# A minibinder against a Spirosoma DUF4377 protein

Target, a DUF4377 domain-containing protein from an unclassified Spirosoma: MERSVLLILLLIGVGVSCQKDNLPIPPSANPACFESNPVTHQAKSLKGMVGYRQDVAMYTVNYHLPGTIDSQWTGLVCNLPSDYQVVGKQVQFSGEYRSTLGNIKPLFGGEEIYYLYLSSIN

Starting binder, 94 residues: QEEEEEQSYSYIMMQLNMIMQALETPAMQKLMSKEDLKILKKEASKYEKKGKFSKKFVSKVLDKVEKRAKREGKSPEAIKHFRKNREAIEDMLQ

This is the structural model for those sequences.
């Protein structure tokens, strides 16, 4: 009997997201976060560093895998607070990594690229 | 030995990449001219070849950009964002 509520919620979400954008990607404080992409990893209180990828015009939070020379998870961040928009800033963060579905090419052999939706940063 | 030298070179190149990323952010690009960026990219190529990236030279270029922005009446908020990022770049240069 709760199918009507689920269908309404799906229609609301789909209706908003399915509104055909004849315009370029809409400008927002949280641009184009790919929330439908598959979750790959969780980050719980990891140490990272803020970077920037010009090819996609997004800030990143870069997590260097401990014990490696150049293995890195590059998290393209949709919701980076403005106070953290400084390349080189060291941060502690939690959030959810999602696949880019191979749409963004690594810059080096140890780089893995994900979308990162932050739940916390400090 | 060679692994230590490769690790040192790798860290240097990662640092250089981070500095170049910082220069390409909106906060920096809003006030930097194409000529300013070209000069700094040319300096970066020296670092790649000589292991030497002059903090003094970079700071001089960025100081010129900031002074120009003040002269041209750019918004205080844009200058504040530029300055915050400039400080981070200069800290990375050691």
């Amino acid at each position: 009997m709760e199918r009507s509520v689920l269908l309404i919620l799906l229609l609301i979400g789909v209706g908003v997201s399915c509104q055909k954008d004849n315009l370029p990607i809409p400008p927002s404080a949280n641009p184009a976060c790919f929330e439908s992409n598959p979750v790959t990893h969780q980050a719980k209180s990891l140490k990272g560093m803020v970077g920037y990828r010009q090819d996609v015009a997004m800030y990143t939070v870069n997590y260097h895998l401990p014990g490696t020379i150049d293995s890195q998870w590059t998290g393209l961040v949709c919701n980076l607070p403005s106070d953290y928009q400084v390349v080189g800033k060291q941060v502690q963060f939690s959030g959810e990594y999602r696949s880019t579905l191979g749409n963004i090419k690594p810059l080096f052999g140890g780089e893995e690229i994900y979308y990162l939706y932050l739940s916390s940063i400090n | 030995q060679e692994e230590e030298e490769e690790q040192s070179y790798s860290y240097i190149m990662m640092q250089l990449n981070m500095i170049m990323q910082a220069l390409e952010t909106p906060a920096m690009q809003k006030l930097m001219s194409k000529e300013d960026l070209k000069i700094l990219k040319k300096e970066a190529s020296k670092y790649e070849k000589k292991g030497k990236f002059s903090k003094k030279f970079v700071s001089k270029v960025l100081d010129k950009v900031e002074k120009r922005a003040k002269r041209e009446g750019k918004s205080p908020e844009a200058i504040k964002h530029f300055r915050k990022n400039r400080e981070a770049i200069e800290d990375m240069l050691q």

The target site comprises strand residues Met49 to Tyr52, Tyr59, Asn62 and Gly88, loop residues Gln54, Ile69 and Gln85 to Val87, and helical Asp83. All structures and outcomes here are computed, not measured.

Mutations are always in the binder. Each variant is built on and compared with the reference, the best design so far.

## Around the target's Tyr52 and Gln54

Q21M and A22G alter helix 1, where Gln21 packs against the target's Tyr52 and hydrogen bonds to its backbone, and Ala22 rests on target Val87. The variant ranks far lower. The pose shifts, Met21 moves onto Val87 and Gly22 only grazes it. Losing either the hydrogen bond or alanine's methyl group could be responsible.

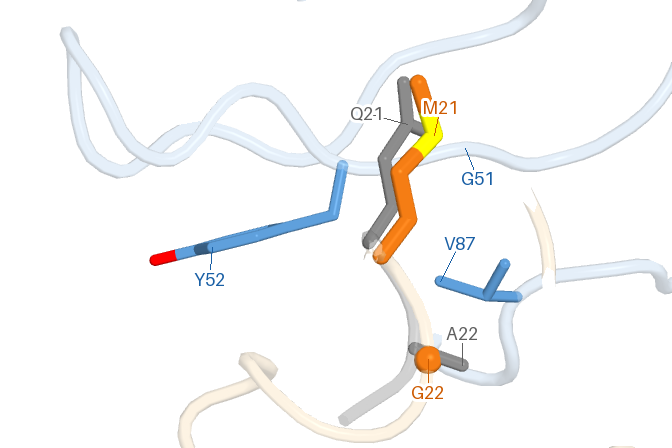
Q21M and A22G near target Tyr52 and Val87, with old side chains gray, new ones orange and target residues blue. Here and below, any dashes link polar atoms that lie close in one sampled model; the description keeps to bonds found in a majority of the models.

E24S and T25N replace Glu24, which lies against target Gln54, and the loop residue Thr25, which meets target Tyr52 and Tyr59. Predicted binding is much weaker. No reliable pose emerges, leaving the cause open.

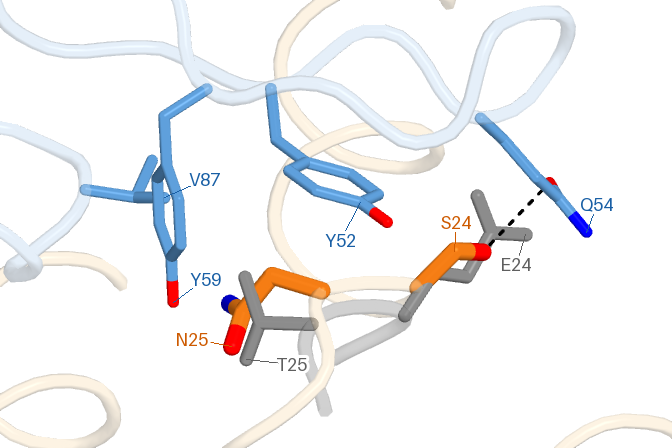
E24S and T25N with target Tyr52, Gln54 and Tyr59.

E24D shortens the residue touching target Gln54, while A88V enlarges a helix 5 residue that brushes target Val86 and Val87. This pair ranks far worse. Asp24 contacts Tyr52 and Gln54, and Val88 remains peripheral. Binder His81 gains a hydrogen bond to the target's Gln85 backbone, while binder Lys84 loses one to the Asp83 backbone. These contacts do not explain the drop.

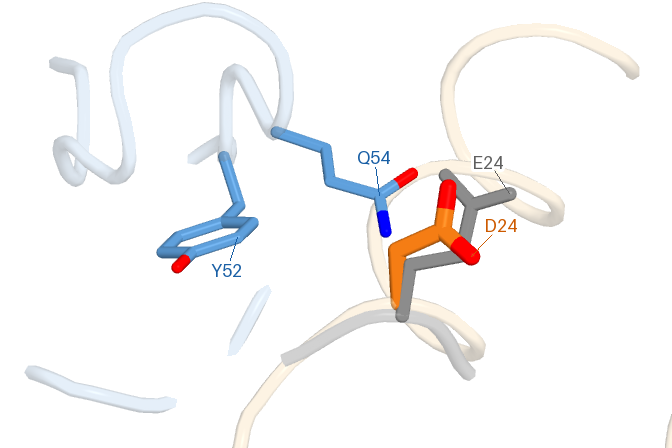
E24D beside target Tyr52 and Gln54.

## The target's Asp83 to Val87 stretch and the end of helix 1

In helix 5, K84R and N85V replace Lys84, which bonds to the target's Asp83 backbone and packs against Val86, and Asn85, which skims target Gln85 to Val87. The result ranks much lower, with no dependable pose. Valine's branching, often unfavorable in helices, may contribute.

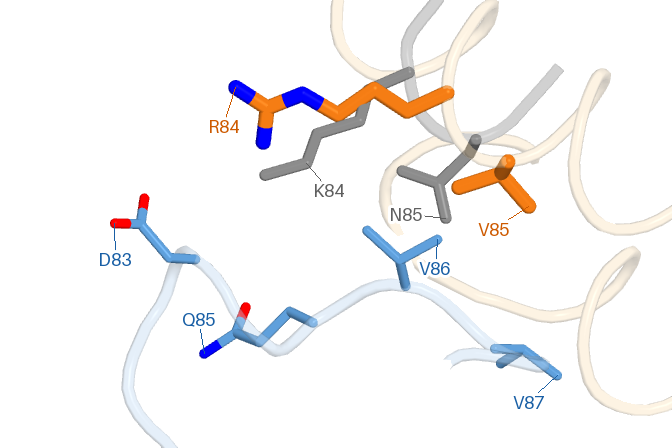
K84R and N85V with target Asp83, Gln85, Val86 and Val87.

A22L and E24Q change the helix 1 residues resting on target Val87 and Gln54, respectively. Predicted binding weakens sharply, and the binder's placement is uncertain. Leucine may be too bulky for alanine's space.

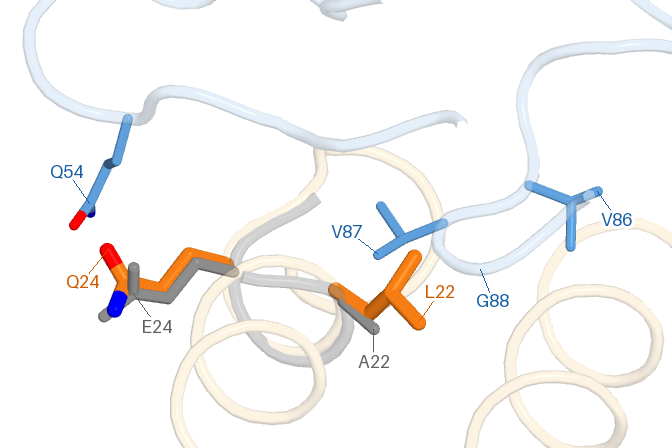
A22L and E24Q laid onto the reference pose, near target Gln54 and Val87.

Q21V removes the amide bonded to the target's Tyr52 backbone, and E24Y puts a ring where glutamate met Gln54. The variant ranks far worse and cannot be placed with confidence. Valine's inability to make that side-chain bond is one possible cause.

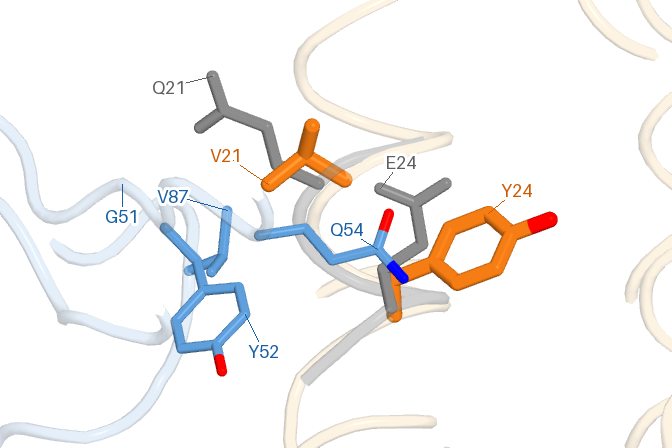
Q21V and E24Y overlaid on the reference pose, with target Tyr52 and Gln54.

M18N replaces the helix 1 methionine lying against target Met49, and K84W the lysine touching Asp83 and Val86. Together they rank much lower. Asn18 barely reaches Met49, and Trp84 packs against Asp83 and Val86 without lysine's hydrogen bond. Binder Asn85 gains a bond to the target's Val87 backbone, but this apparently cannot offset the losses.

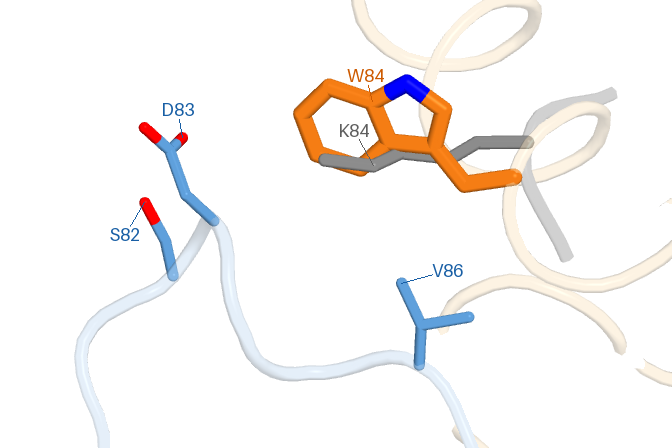
K84W beside target Ser82, Asp83 and Val86.

K84M and A88N pair another substitution of that lysine with one at Ala88, at the fringe of target Val86 and Val87. Predicted binding is weaker. Both new residues pack against Val86, but the Asp83 bond is gone. That loss may matter in this reference, as may asparagine's poor fit in helices.

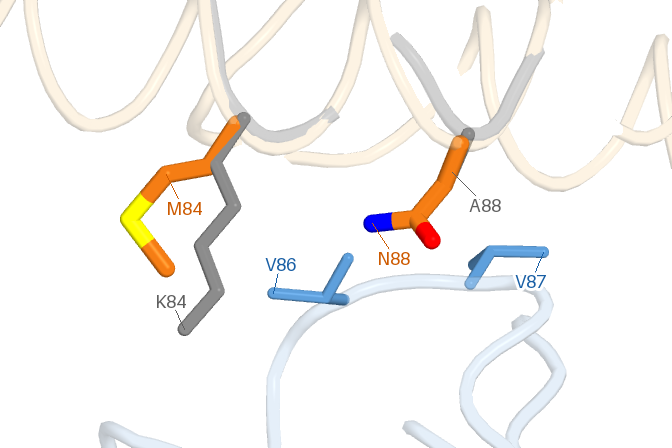
K84M and A88N near target Val86 and Val87, with the old binder laid onto the new pose.

## The turn into helix 2 and the flanking helices

T25L and P26V alter Thr25, against target Tyr52 and Tyr59, and Pro26, which begins helix 2 and touches Tyr52. The variant ranks far lower, without a trustworthy pose. Threonine followed by proline often caps a helix, so the turn's shape may be disturbed.

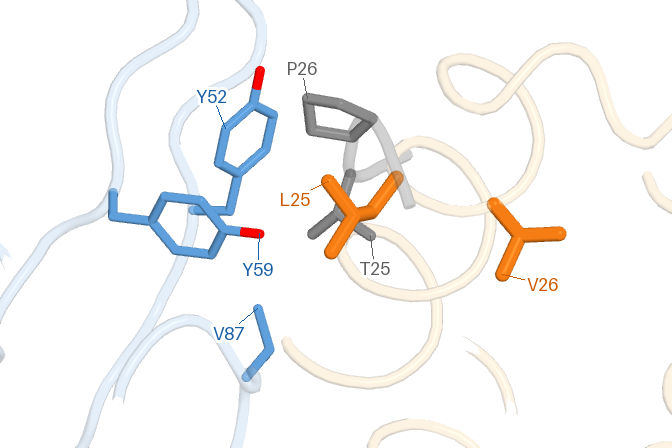
T25L and P26V placed on the reference pose, with target Tyr52 and Tyr59.

P26Y replaces the proline on target Tyr52, and K84R the lysine on Asp83 and Val86. This combination ranks much worse. In a shifted pose, Arg84 forms a salt bridge with Asp83, bonds to the target's Ser82 backbone and keeps Val86, while Tyr26 hardly meets Tyr52. Proline's packing may be worth more than the added polar contacts.

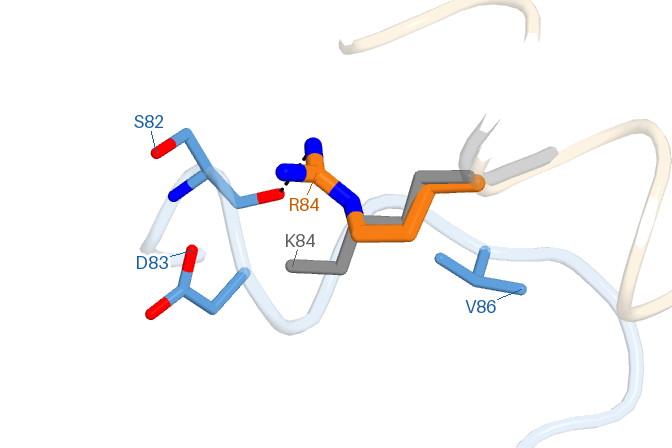
K84R with target Ser82, Asp83 and Val86, the old binder laid onto the new pose.

Q21L and E24Q return to the residues contacting target Tyr52 and Gln54. Predicted binding is far weaker, and no pose is convincing. Like methionine and valine, leucine lacks Gln21's hydrogen-bonding group, though E24Q may share the blame.

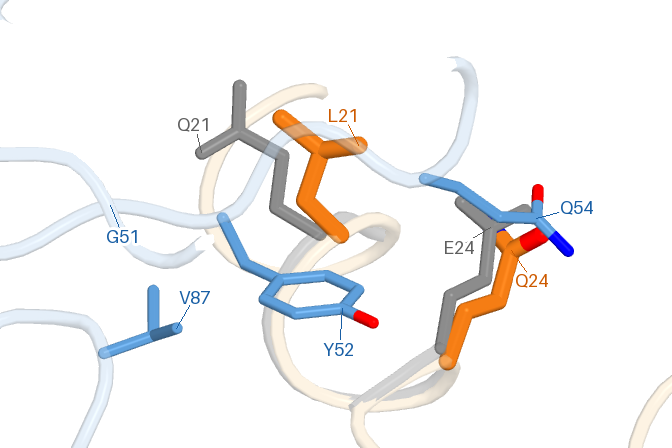
Q21L and E24Q superimposed on the reference pose, near target Tyr52 and Gln54.

## Helices 1 and 5 across the site

E24R reverses the charge against target Gln54, and N85Q lengthens the binder residue skimming target Gln85 to Val87. The variant ranks higher and becomes the reference, carrying both mutations forward. Arg24 still contacts Gln54, while binder Gln85 packs against Val86 and Val87 and hydrogen bonds to the Val87 backbone. Binder His81 bonds to the target's Gln85 backbone, and Lys84 loses its Asp83 bond and Val86 packing. Glutamine's extra reach is a plausible explanation, but neither mutation is tested alone.

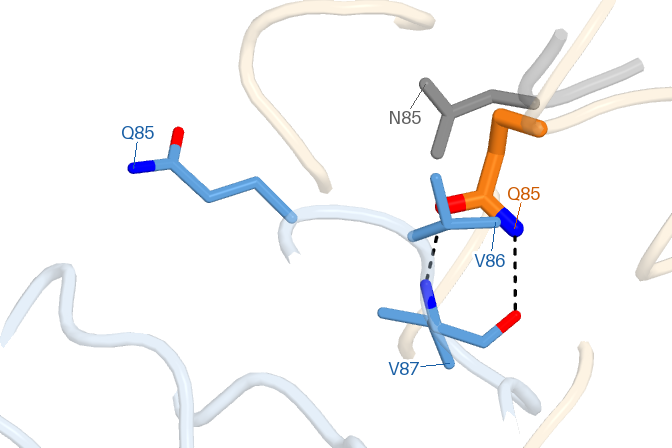
N85Q beside the target's Gln85, Val86 and Val87.

T25D and Q85D put acids in place of Thr25, on target Tyr52 and Tyr59, and binder Gln85, on Val86 and Val87. Predicted binding becomes much weaker. The binder adopts another pose, with Asp25 making no lasting contact and Asp85 just brushing target Gln54. Short, charged side chains probably suit these largely nonpolar patches poorly.

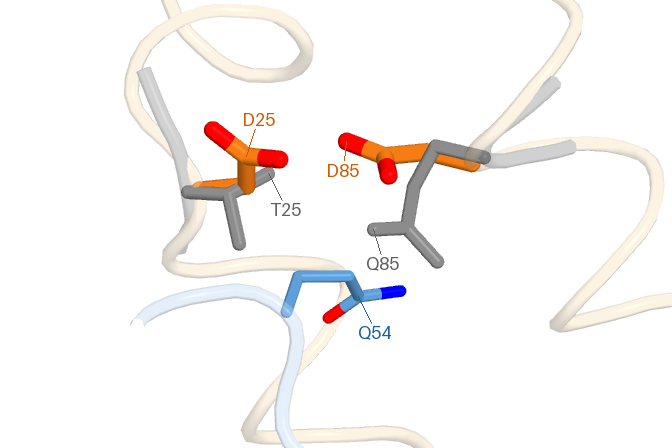
Q85D and T25D with target Gln54, the old binder laid onto the new pose.

M18N and Q21T shorten the residues that meet target Met49 and Tyr52. The pair ranks lower. The pose shifts, Asn18 only grazes Met49 and Val87, and Thr21 touches Tyr52 without the backbone bond. Both side chains seem too short for the original interactions.

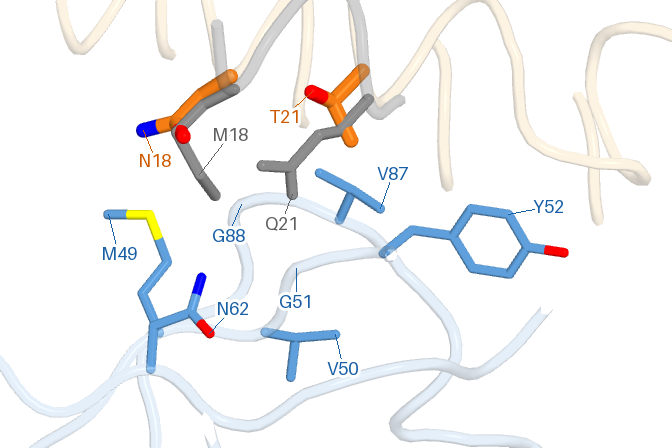
M18N and Q21T with target Met49, Tyr52 and Val87.

A22L and Q85M replace two residues packed against target Val87, the second also bonded to its backbone. The variant ranks far worse. The binder sits differently, and neither new residue keeps a stable contact. Crowding at position 22 and loss of the amide at 85 are both plausible causes.

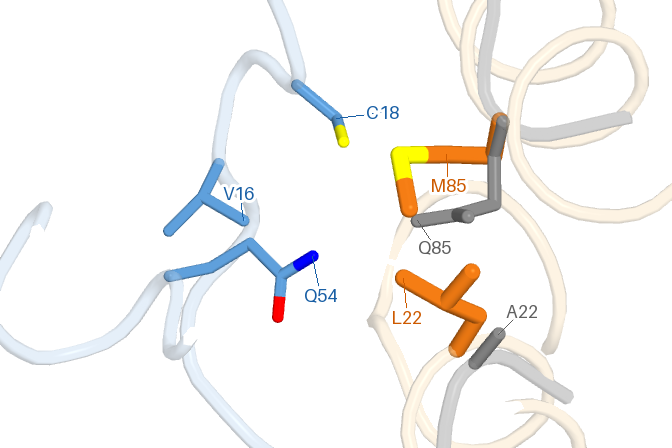
A22L and Q85M with target Val16, Cys18 and Gln54, the old binder laid onto the new pose.

## The binder's loops and the interface rim

T25S removes a methyl group from the residue touching target Tyr52 and Tyr59, and F53M changes a loop residue with no persistent target contact. Predicted binding is stronger, and this variant becomes the reference. Ser25 packs against Tyr52 alone, and Met53 still makes no stable contact. Serine may preserve a helix cap with less bulk, but the contacts do not explain the gain, and F53M could act indirectly.

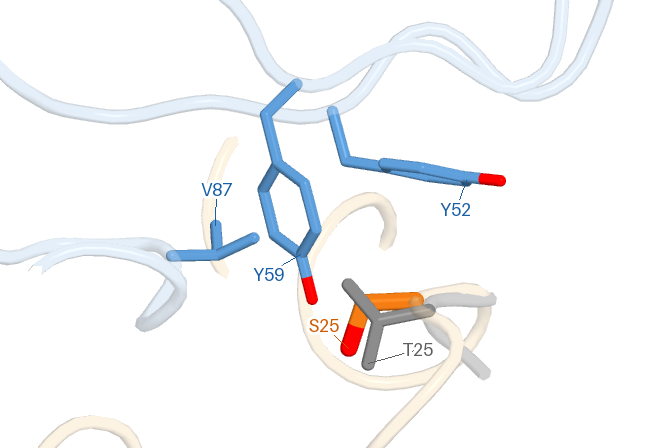
T25S near target Tyr52, Tyr59 and Val87.

A27I changes a helix 2 residue that brushes target Tyr59, and K84A trims a lysine now only grazing Asp83 and Val86. The ranking is about the same, so the reference stays. Ile27 makes no lasting contact and Ala84 skims Val86, suggesting that both positions are peripheral in this pose.

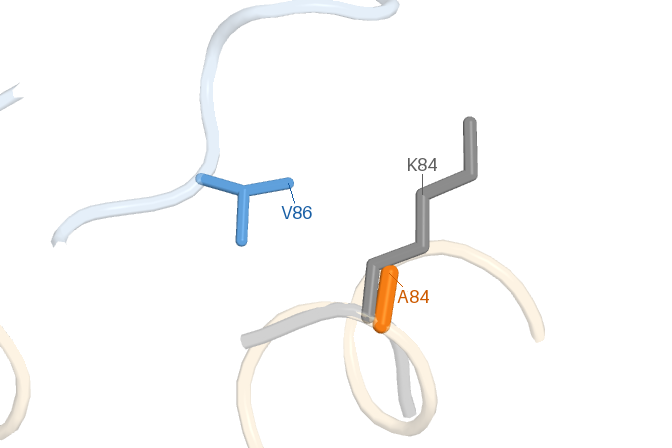
K84A beside target Val86, with the old binder laid onto the new pose.

## The whole interface

The best design carries E24R, T25S, F53M and N85Q. It ranks far higher than the start, and its interface is confidently predicted.

Final binder: QEEEEEQSYSYIMMQLNMIMQALRSPAMQKLMSKEDLKILKKEASKYEKKGKMSKKFVSKVLDKVEKRAKREGKSPEAIKHFRKQREAIEDMLQ

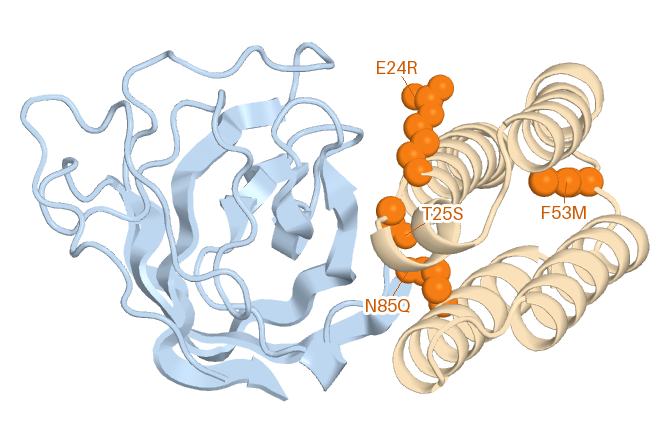
The final complex, with the target pale blue, the binder pale orange and side chains that differ from the start as orange spheres.

Because every variant pairs two mutations, individual preferences are inferences. Along helix 1, the predictions favor a long nonpolar Met18 against target Met49, Gln21 bonding to the Tyr52 backbone, a small Ala22 on Val87, and Arg24 against Gln54. At the turn, they favor a small hydroxyl residue, Ser25, on Tyr52, followed by Pro26 against Tyr52 and Tyr59.

In helix 5, they favor glutamine at binder position 85, packing against target Val86 and Val87 while bonding to the Val87 backbone. Binder His81 bonds to the target's Gln85 backbone and binder Met92 rests on Gly88, though neither is varied. Lys84 appears dispensable in the final pose.

The predictions argue against asparagine at binder position 18, giving up the amide at 21 or 85, glycine or leucine at 22, asparagine, leucine or aspartate at 25, and replacing Pro26. Overall, they favor close nonpolar packing combined with polar side chains that reach the target's exposed backbone.